The target is a DUF982 domain-containing protein from Hyphomicrobiales: MSERTFEIPVFVRAAEGLIQEIACLEDACDFLDEWPKHRRGVIYETAKRACHRAFDGLMTLKAARDAFAGFARSARILEDVSTAVPWVAGKAGETGGVAA

The starting antibody Fv, numbered sequentially along each chain: VH: EVQLVQSGAEVKKPGSSVKVSCKASGGSFSRYLYSWVRQAPGQGLEWMGVINPIKGILNYAQKFQGRVTITADESTSTAYMELSSLRSEDTAVYYCARADVNSGVLESWGQGTLVTVSS VL: NFMLTQPHSVSESPGKTVTISCTRSSGSIGLRRIQWYQQRPGSAPTTVIYENNKRPSGVPDRFSGSIDSSSNSASLTISGLKTEDEADYYCQSFQRGRLLFVFGGGTKLTVL

Structure prediction before any mutation:
Amino acid sequence: MSERTFEIPVFVRAAEGLIQEIACLEDACDFLDEWPKHRRGVIYETAKRACHRAFDGLMTLKAARDAFAGFARSARILEDVSTAVPWVAGKAGETGGVAA
Amino acid sequence: EVQLVQSGAEVKKPGSSVKVSCKASGGSFSRYLYSWVRQAPGQGLEWMGVINPIKGILNYAQKFQGRVTITADESTSTAYMELSSLRSEDTAVYYCARADVNSGVLESWGQGTLVTVSS
Amino acid sequence: NFMLTQPHSVSESPGKTVTISCTRSSGSIGLRRIQWYQQRPGSAPTTVIYENNKRPSGVPDRFSGSIDSSSNSASLTISGLKTEDEADYYCQSFQRGRLLFVFGGGTKLTVL
């Protein structure tokens, strides 16, 4: 288990009907790295900086998790935990049914 | 401790399919990922796909999408990889490997299955 | 998706130190877990480094791994080189959320 694991995962809707679990800084960075460039606004950049600052020990994991959740909400992909847990955890992304 | 034992070598004709099995022993089968990696003669490792046995969650490398099918049978602790529409370029050793779900490190590898595609 | 690029081959004399690089094409390597595998002819690969810099039990401490964010690369370093270290070496990265495995192209190490 990574020492960069969030206490509470963030769940995002990656593909139609598929939910992706963002459970750690690495997951969040992977998701942000693949986010389309033309959709990278101020809230995206804030989340990216927060994840990097948490990696450097300059911000708590909770604060980075919350910044990522704010990005996901702004992008309208944030999934309510009460409707997503756990039957969709680990579902595939857009390339063949990975955990989403 | 854990061992991954693969099915034996196969000789196939172009256009046919091959299904390779990978039986895991010595551990909780569904707690891991099962990844398939092939290696053509003289070439590097080429990732094909992976399955998480819980609910059949999987991903395939783009190159093999449409030709590869990976499955798992929890009751027999066995993972399977089927590659269809075989071509001579598919001649390779096919490995299964058990991966840690968090880091993706392939801690245990099967012995490999040579698949030869020739007319 | 991204690629991991390794030099095709490297060589060095016994007793010396060699470094094998693994460069990520897009996205930052700095927040990632990189694995390294050794493969001798006719054998399945074995792990020599996992999670950037950790050694499995039985791997000599002359094997070490590191990350360099400025060049966006990982490195495998083998000091006190022995003829038995002659093998192919592969780096690997994993995206957990997409179950995506990426291997480097491999590096043939020759010990002269």

All structures and binding changes here are computed predictions, not lab measurements.

## Mutant 1: light 28 and 96

With light Ser28→Asn and Arg96→Tyr, predicted affinity falls sharply. Light Ser28 only grazes the target, but Arg96 forms salt bridges with target Glu21 and Asp27. Losing that charge is the likelier cause, though the mutant has no reliable pose to inspect. The starting design remains the baseline.

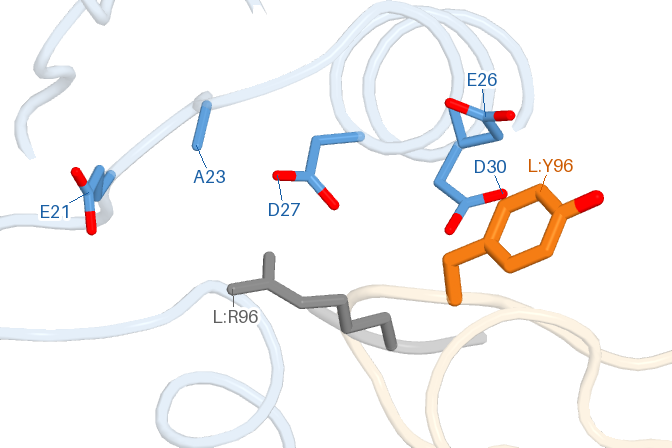
Light Arg96→Tyr (old side chain gray, new orange) near target Glu21 and Asp27 (blue). In every panel, a dashed line is a polar contact in that particular model; the text goes by what most predictions agree on, which may be fewer bonds.

## Mutant 2: light 98

Light Arg98→Tyr is expected to reduce affinity and is dropped. The arginine lies against target Glu34 and pairs with its charge, which neutral tyrosine cannot do. That probably explains the loss, although the mutant's placement is uncertain.

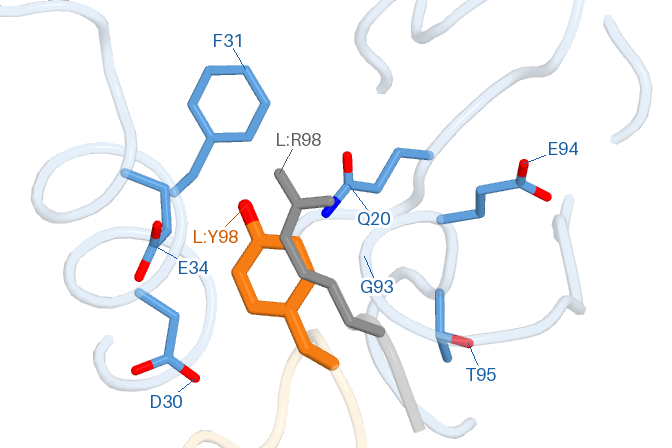
Light Arg98→Tyr near target Phe31 and Glu34.

## Mutant 3: heavy 57 and light 31

Heavy Ile57→Leu with light Leu31→Met leaves predicted affinity about level. Heavy 57 trades target Gly90 for Trp87. The methionine keeps leucine's contacts with target Cys29, His52 and Phe55 and adds Leu25 and Cys51. The wider reach brings no net gain, and neither substitution is kept.

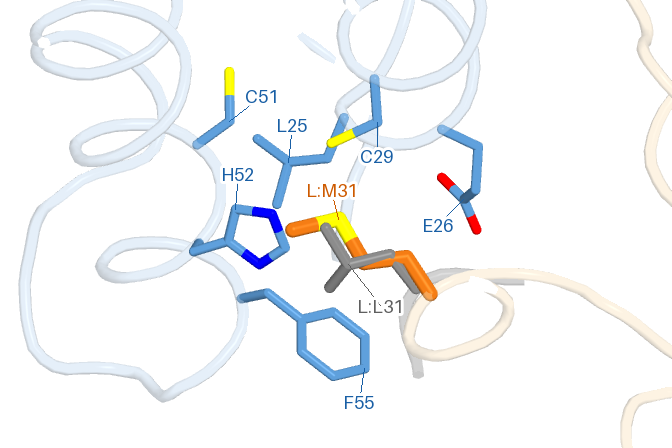
Light Leu31→Met among target Leu25, Cys29, Cys51, His52 and Phe55.

## Mutant 4: light 28 and 97

The modelled interface improves with light Ser28→Glu and Gly97→Ala, and both enter the baseline. Alanine rests against target Gln20 and Asp27, which glycine hardly reached. Glutamate gains a salt bridge to target Lys48 but sits near the like-charged Asp33. The pose shifts, and light Arg96 loses its bridge to target Glu21. Either substitution could account for the gain.

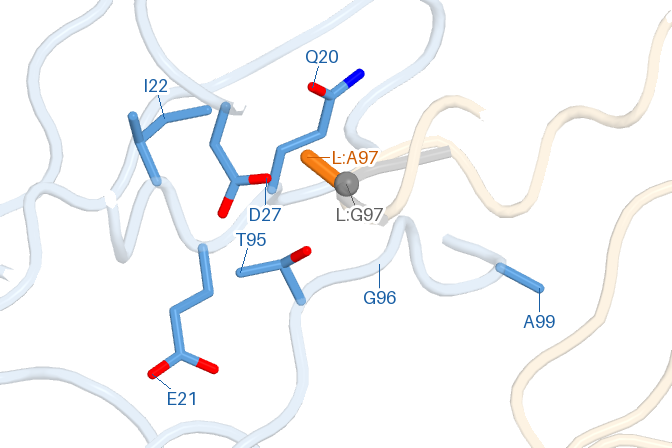
Light Gly97→Ala beside target Gln20 and Asp27.

## Mutant 5: heavy 55 and light 32

Combining heavy Lys55→Ala with light Arg32→Tyr makes the modelled interaction much weaker, so the baseline stands. The lysine only brushes target Glu94, whereas the arginine bridges to target Asp30 and Asp33. No dependable pose emerges, but leaving those acids unpaired is a plausible cause.

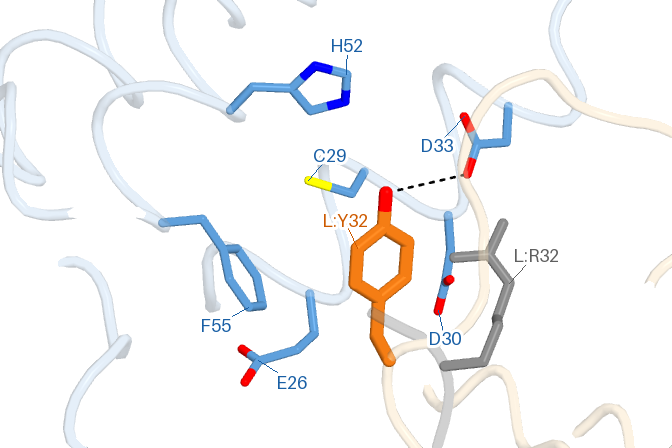
Light Arg32→Tyr near target Asp30 and Asp33.

## Mutant 6: light 97

Predicted affinity rises with light Ala97→Phe, which is carried forward. Alanine touched target Gln20 and Asp27, while the ring spans Gln20, Ile22, Asp30 and Phe31. Target Ile22 and Phe31 offer a hydrophobic patch amid the acids, and covering it probably helps. As the pose adjusts, light Arg96 regains its bridge to target Glu21, and light Arg98 settles against target Glu34.

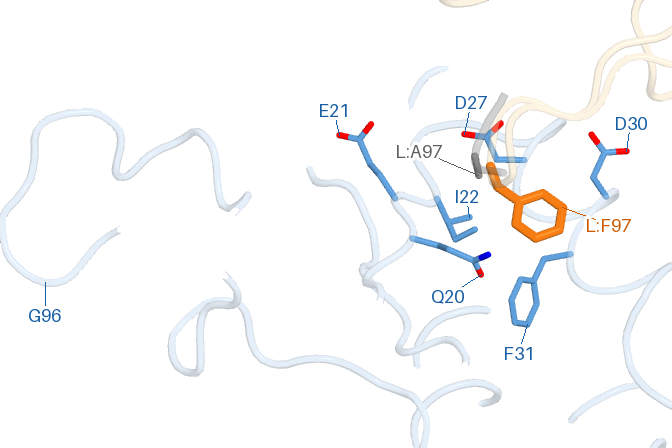
Light Ala97→Phe with target Gln20, Ile22, Asp30 and Phe31.

## Mutant 7: light 32 and 94

Light Arg32→Tyr plus Phe94→Tyr has a strongly negative predicted effect and is discarded. Light Phe94 has little contact, but Arg32 bridges to target Asp30 and Asp33 and hydrogen-bonds to the Cys29 backbone. The mutant cannot be placed confidently. Suspicion again falls on light Tyr32, though it is never tested alone.

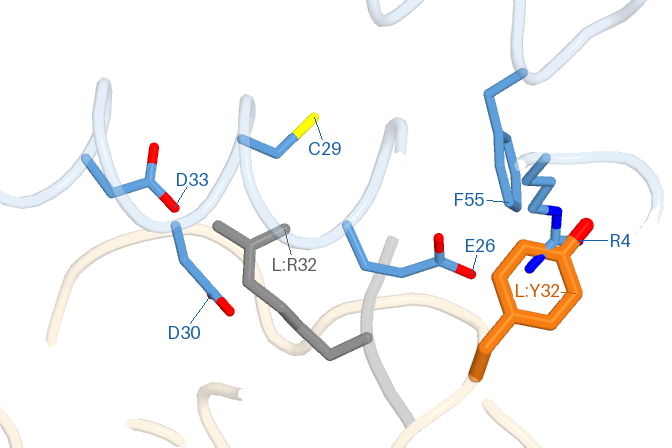
Light Arg32→Tyr, laid onto the earlier design's pose, near target Cys29, Asp30 and Asp33.

## Mutant 8: light 96 and 97

With light Arg96→His and Phe97→Ile, the modelled interface deteriorates. Histidine hydrogen-bonds to target Asp27 but lacks arginine's salt bridges, and isoleucine does not reach target Ile22 or Phe31. The shifted pose adds backbone hydrogen bonds and a bridge from light Arg24 to target Glu34, apparently too little compensation. The baseline stays.

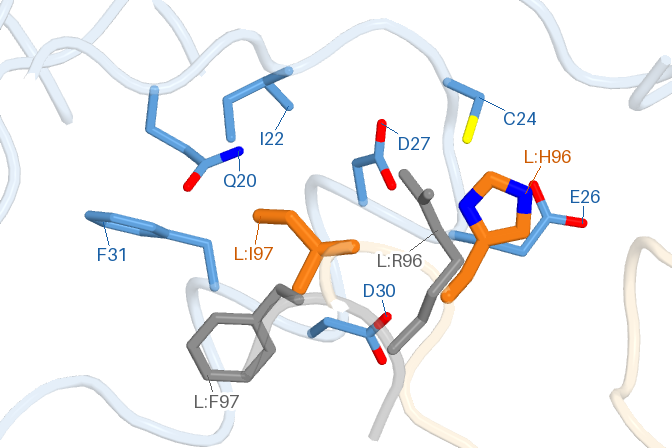
Light Arg96→His and Phe97→Ile near target Ile22, Asp27, Asp30 and Phe31.

## Mutant 9: light 31 and 95

Light Leu31→Val and Gln95→Asn are expected to reduce affinity greatly and are set aside. The leucine nestles against target Cys29, His52 and Phe55, while the glutamine touches target Asp30 and hydrogen-bonds to Glu34. Both replacements keep the chemistry but are shorter, so they may fall short of their partners. There is no trustworthy pose to confirm this.

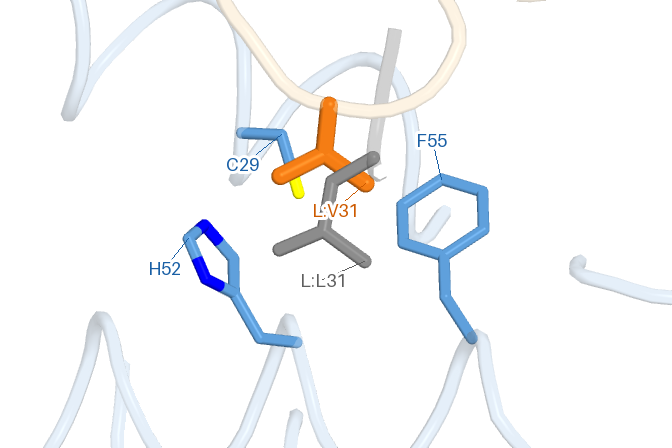
Light Leu31→Val facing target Cys29, His52 and Phe55.

## Mutant 10: light 30 and 32

The modelled interaction gets much stronger with light Gly30→Arg and Arg32→Lys, which become part of the baseline. Where glycine merely skimmed target Phe55, arginine forms a salt bridge with Asp56. Lysine preserves the bridges to target Asp30 and Asp33 but gives up the Cys29 contacts, and light Glu28 loses a hydrogen bond to target His52. The added charge pair is an appealing explanation, but the substitutions are not tested separately.

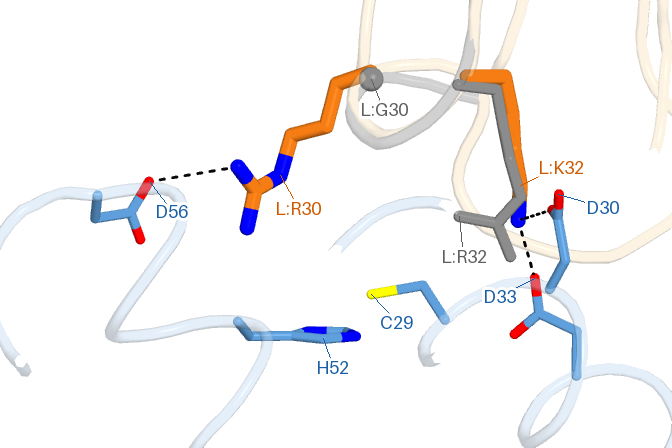
Light Gly30→Arg and Arg32→Lys with target Asp30, Asp33 and Asp56.

## Mutant 11: light 28

Light Glu28→Leu is essentially neutral for predicted affinity, so glutamate stays. Both side chains only graze target Asp33 and His52, suggesting that this position now contributes little.

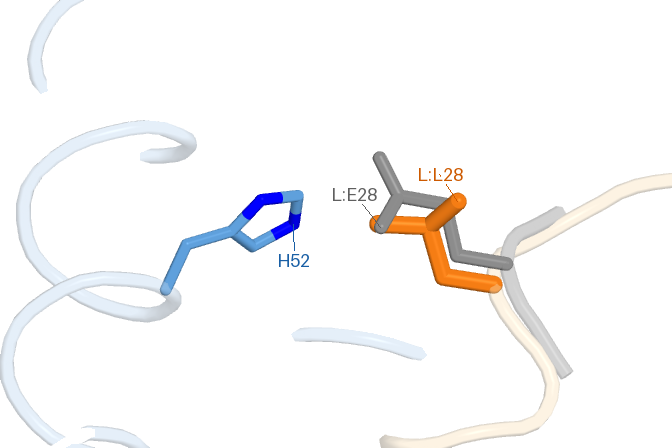
Light Glu28→Leu near target His52.

## Mutant 12: heavy 57 and light 95

Predicted affinity falls steeply with heavy Ile57→Tyr and light Gln95→His, and neither is retained. Heavy 57 goes from marginal contact to nothing consistent. Histidine keeps glutamine's contacts with target Asp30 and Glu34, but the pose moves and light Asn1 loses its backbone hydrogen bond to Glu34. These modest changes do not fully explain so large a drop.

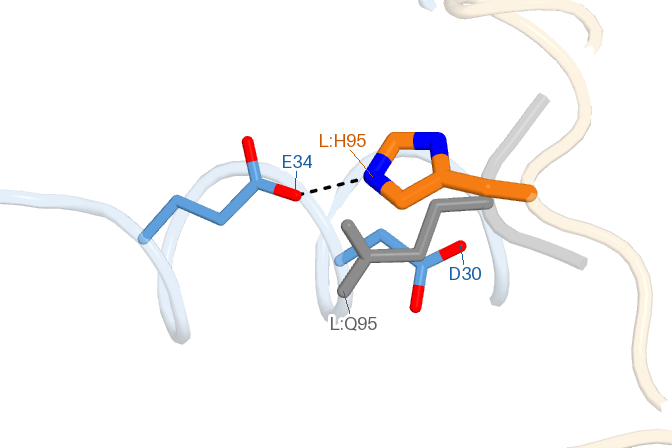
Light Gln95→His beside target Asp30 and Glu34.

## Mutant 13: light 31 and 98

For light Leu31→Phe with Arg98→Asp, the predicted effect is heavily negative, leaving the baseline unchanged. The antibody adopts a different pose, in which phenylalanine still meets leucine's partners but aspartate has no lasting contact. Putting an acid where arginine paired with target Glu34 plausibly turns attraction into repulsion, though the bulkier ring may also matter.

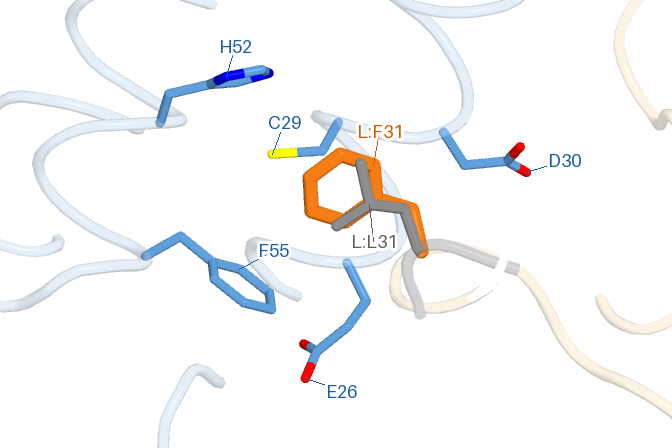
Light Leu31→Phe near target Cys29, His52 and Phe55, with the old binder laid onto the new pose.

## Mutant 14: light 97 and 98

Light Phe97→Leu and Arg98→Thr weaken the modelled interaction substantially and are dropped. In a different pose, leucine lies against target Phe31, Glu34 and Trp35, away from the ring's other partners Gln20, Ile22 and Asp30. Threonine offers nothing in place of the salt bridge to target Glu34. Both losses may contribute.

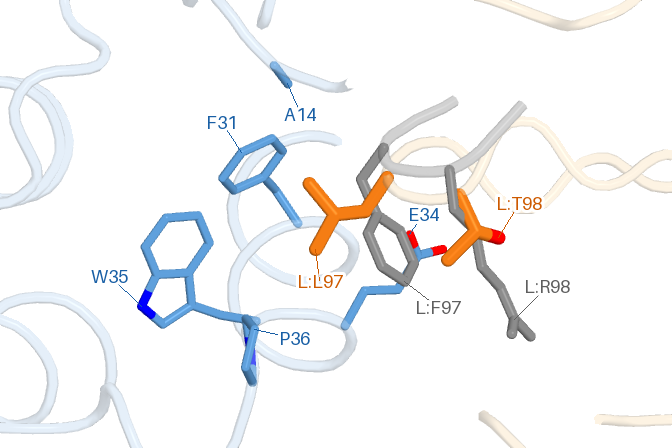
Light Phe97→Leu and Arg98→Thr near target Phe31, Glu34 and Trp35, with the old binder laid onto the new pose.

## Mutant 15: heavy 54

Predicted affinity hardly moves with heavy Ile54→Val, which is not adopted. The pose shifts, but neither residue engages the target consistently, so trimming the side chain presumably costs little.

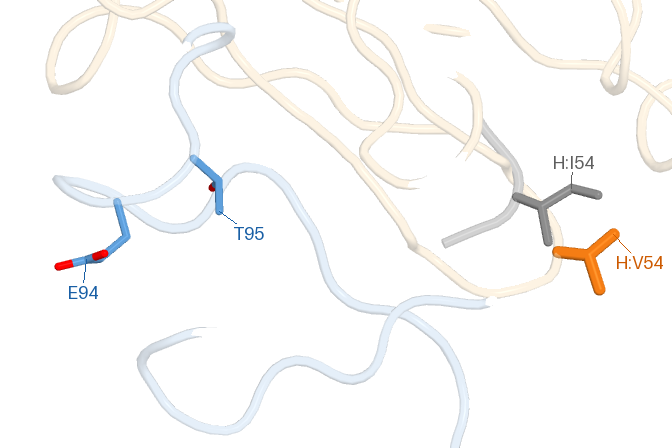
Heavy Ile54→Val with target Glu94 and Thr95.

## Mutant 16: heavy 55 and 57

The modelled interface deteriorates badly with heavy Lys55→Thr and Ile57→Gln, so the baseline holds. Both original residues are peripheral. Threonine now leans on target Leu18, and in the shifted pose light Gln95 loses target Asp30 and Glu34, while light Asn1 also releases Glu34. Light Arg33 and Arg98 gain contacts, but the rearrangement seems to cost more than it returns.

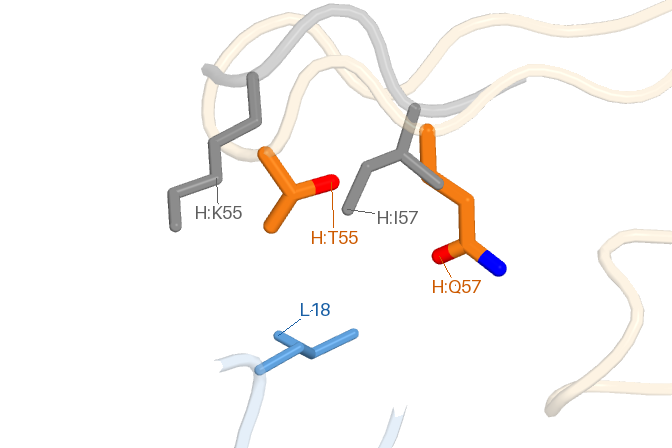
Heavy Lys55→Thr and Ile57→Gln near target Leu18, with the old binder laid onto the new pose.

## Mutant 17: heavy 103 and light 97

Heavy Ser103→Asn with light Phe97→Ser is expected to reduce affinity sharply and is not kept. Heavy 103 has no stable contact either way. Light Ser97 sits only against target Asp27, and the pose shifts. Withdrawing the ring from target Ile22 and Phe31 is the likely problem.

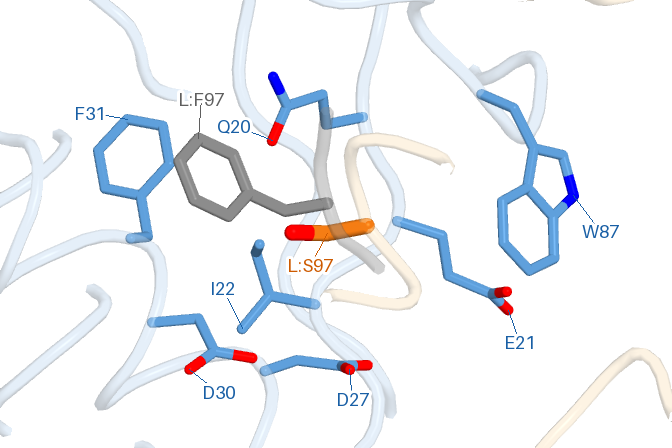
Light Phe97→Ser near target Ile22, Asp27 and Phe31.

## Mutant 18: light 31 and 95

With light Leu31→Met and Gln95→His, the modelled interaction gets far weaker, and the pair is discarded. Both positions keep their partners, and the shifted pose even adds contacts, including a bridge from heavy Lys55 to target Glu21. As in mutant 12, light His95 coincides with losing the bond from light Asn1 to target Glu34. That casts suspicion on histidine, but the contacts leave the size of the loss unexplained.

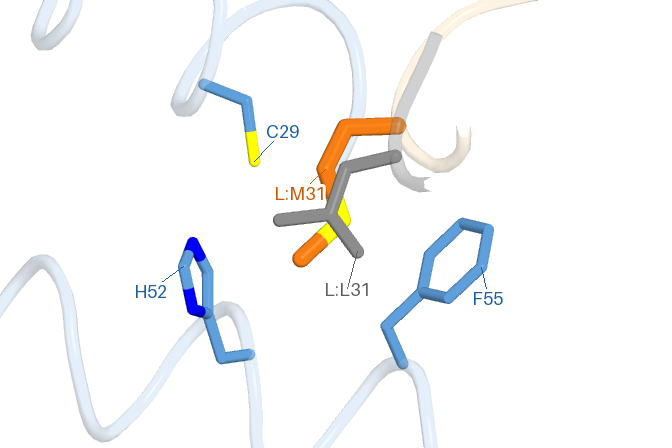
Light Leu31→Met against target Cys29, His52 and Phe55.

## What the predictions favor

The best design is mutant 10, with predicted affinity far above the start and a confidently modelled interface. It carries light Ser28→Glu, Gly30→Arg, Arg32→Lys and Gly97→Phe.

Its sequence: VH: EVQLVQSGAEVKKPGSSVKVSCKASGGSFSRYLYSWVRQAPGQGLEWMGVINPIKGILNYAQKFQGRVTITADESTSTAYMELSSLRSEDTAVYYCARADVNSGVLESWGQGTLVTVSS VL: NFMLTQPHSVSESPGKTVTISCTRSSGEIRLKRIQWYQQRPGSAPTTVIYENNKRPSGVPDRFSGSIDSSSNSASLTISGLKTEDEADYYCQSFQRFRLLFVFGGGTKLTVL

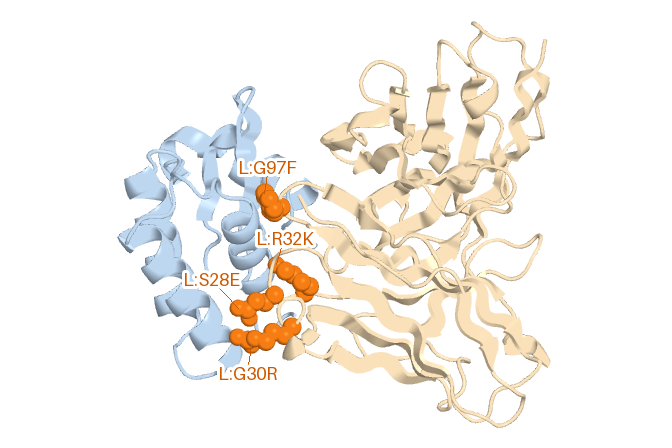
The final complex, with the target pale blue, the binder pale orange and side chains that differ from the start as orange spheres.

The predictions favor a positively charged light-chain surface against this acidic, largely helical site. In CDR-L1, Arg30 pairs with target Asp56, and Lys32 with target Asp30 and Asp33. In CDR-L3, Arg96 pairs with target Glu21 and Asp27, and Arg98 with target Glu34.

Between these charges, they favor an aromatic ring at light 97 to cover target Ile22 and Phe31, a leucine-sized hydrophobic residue at light 31 against target Cys29, His52 and Phe55, and glutamine at light 95 to hydrogen-bond with target Glu34. Light 28 and heavy 54 appear more tolerant.

The predictions argue against removing the positive charge at light 32, 96 or 98, shrinking light 31 or 97, or replacing light Gln95, although most of that evidence comes from paired substitutions. Even peripheral heavy 55 and 57 call for care, since changing them together appears to unsettle the light-chain contacts that carry the interface.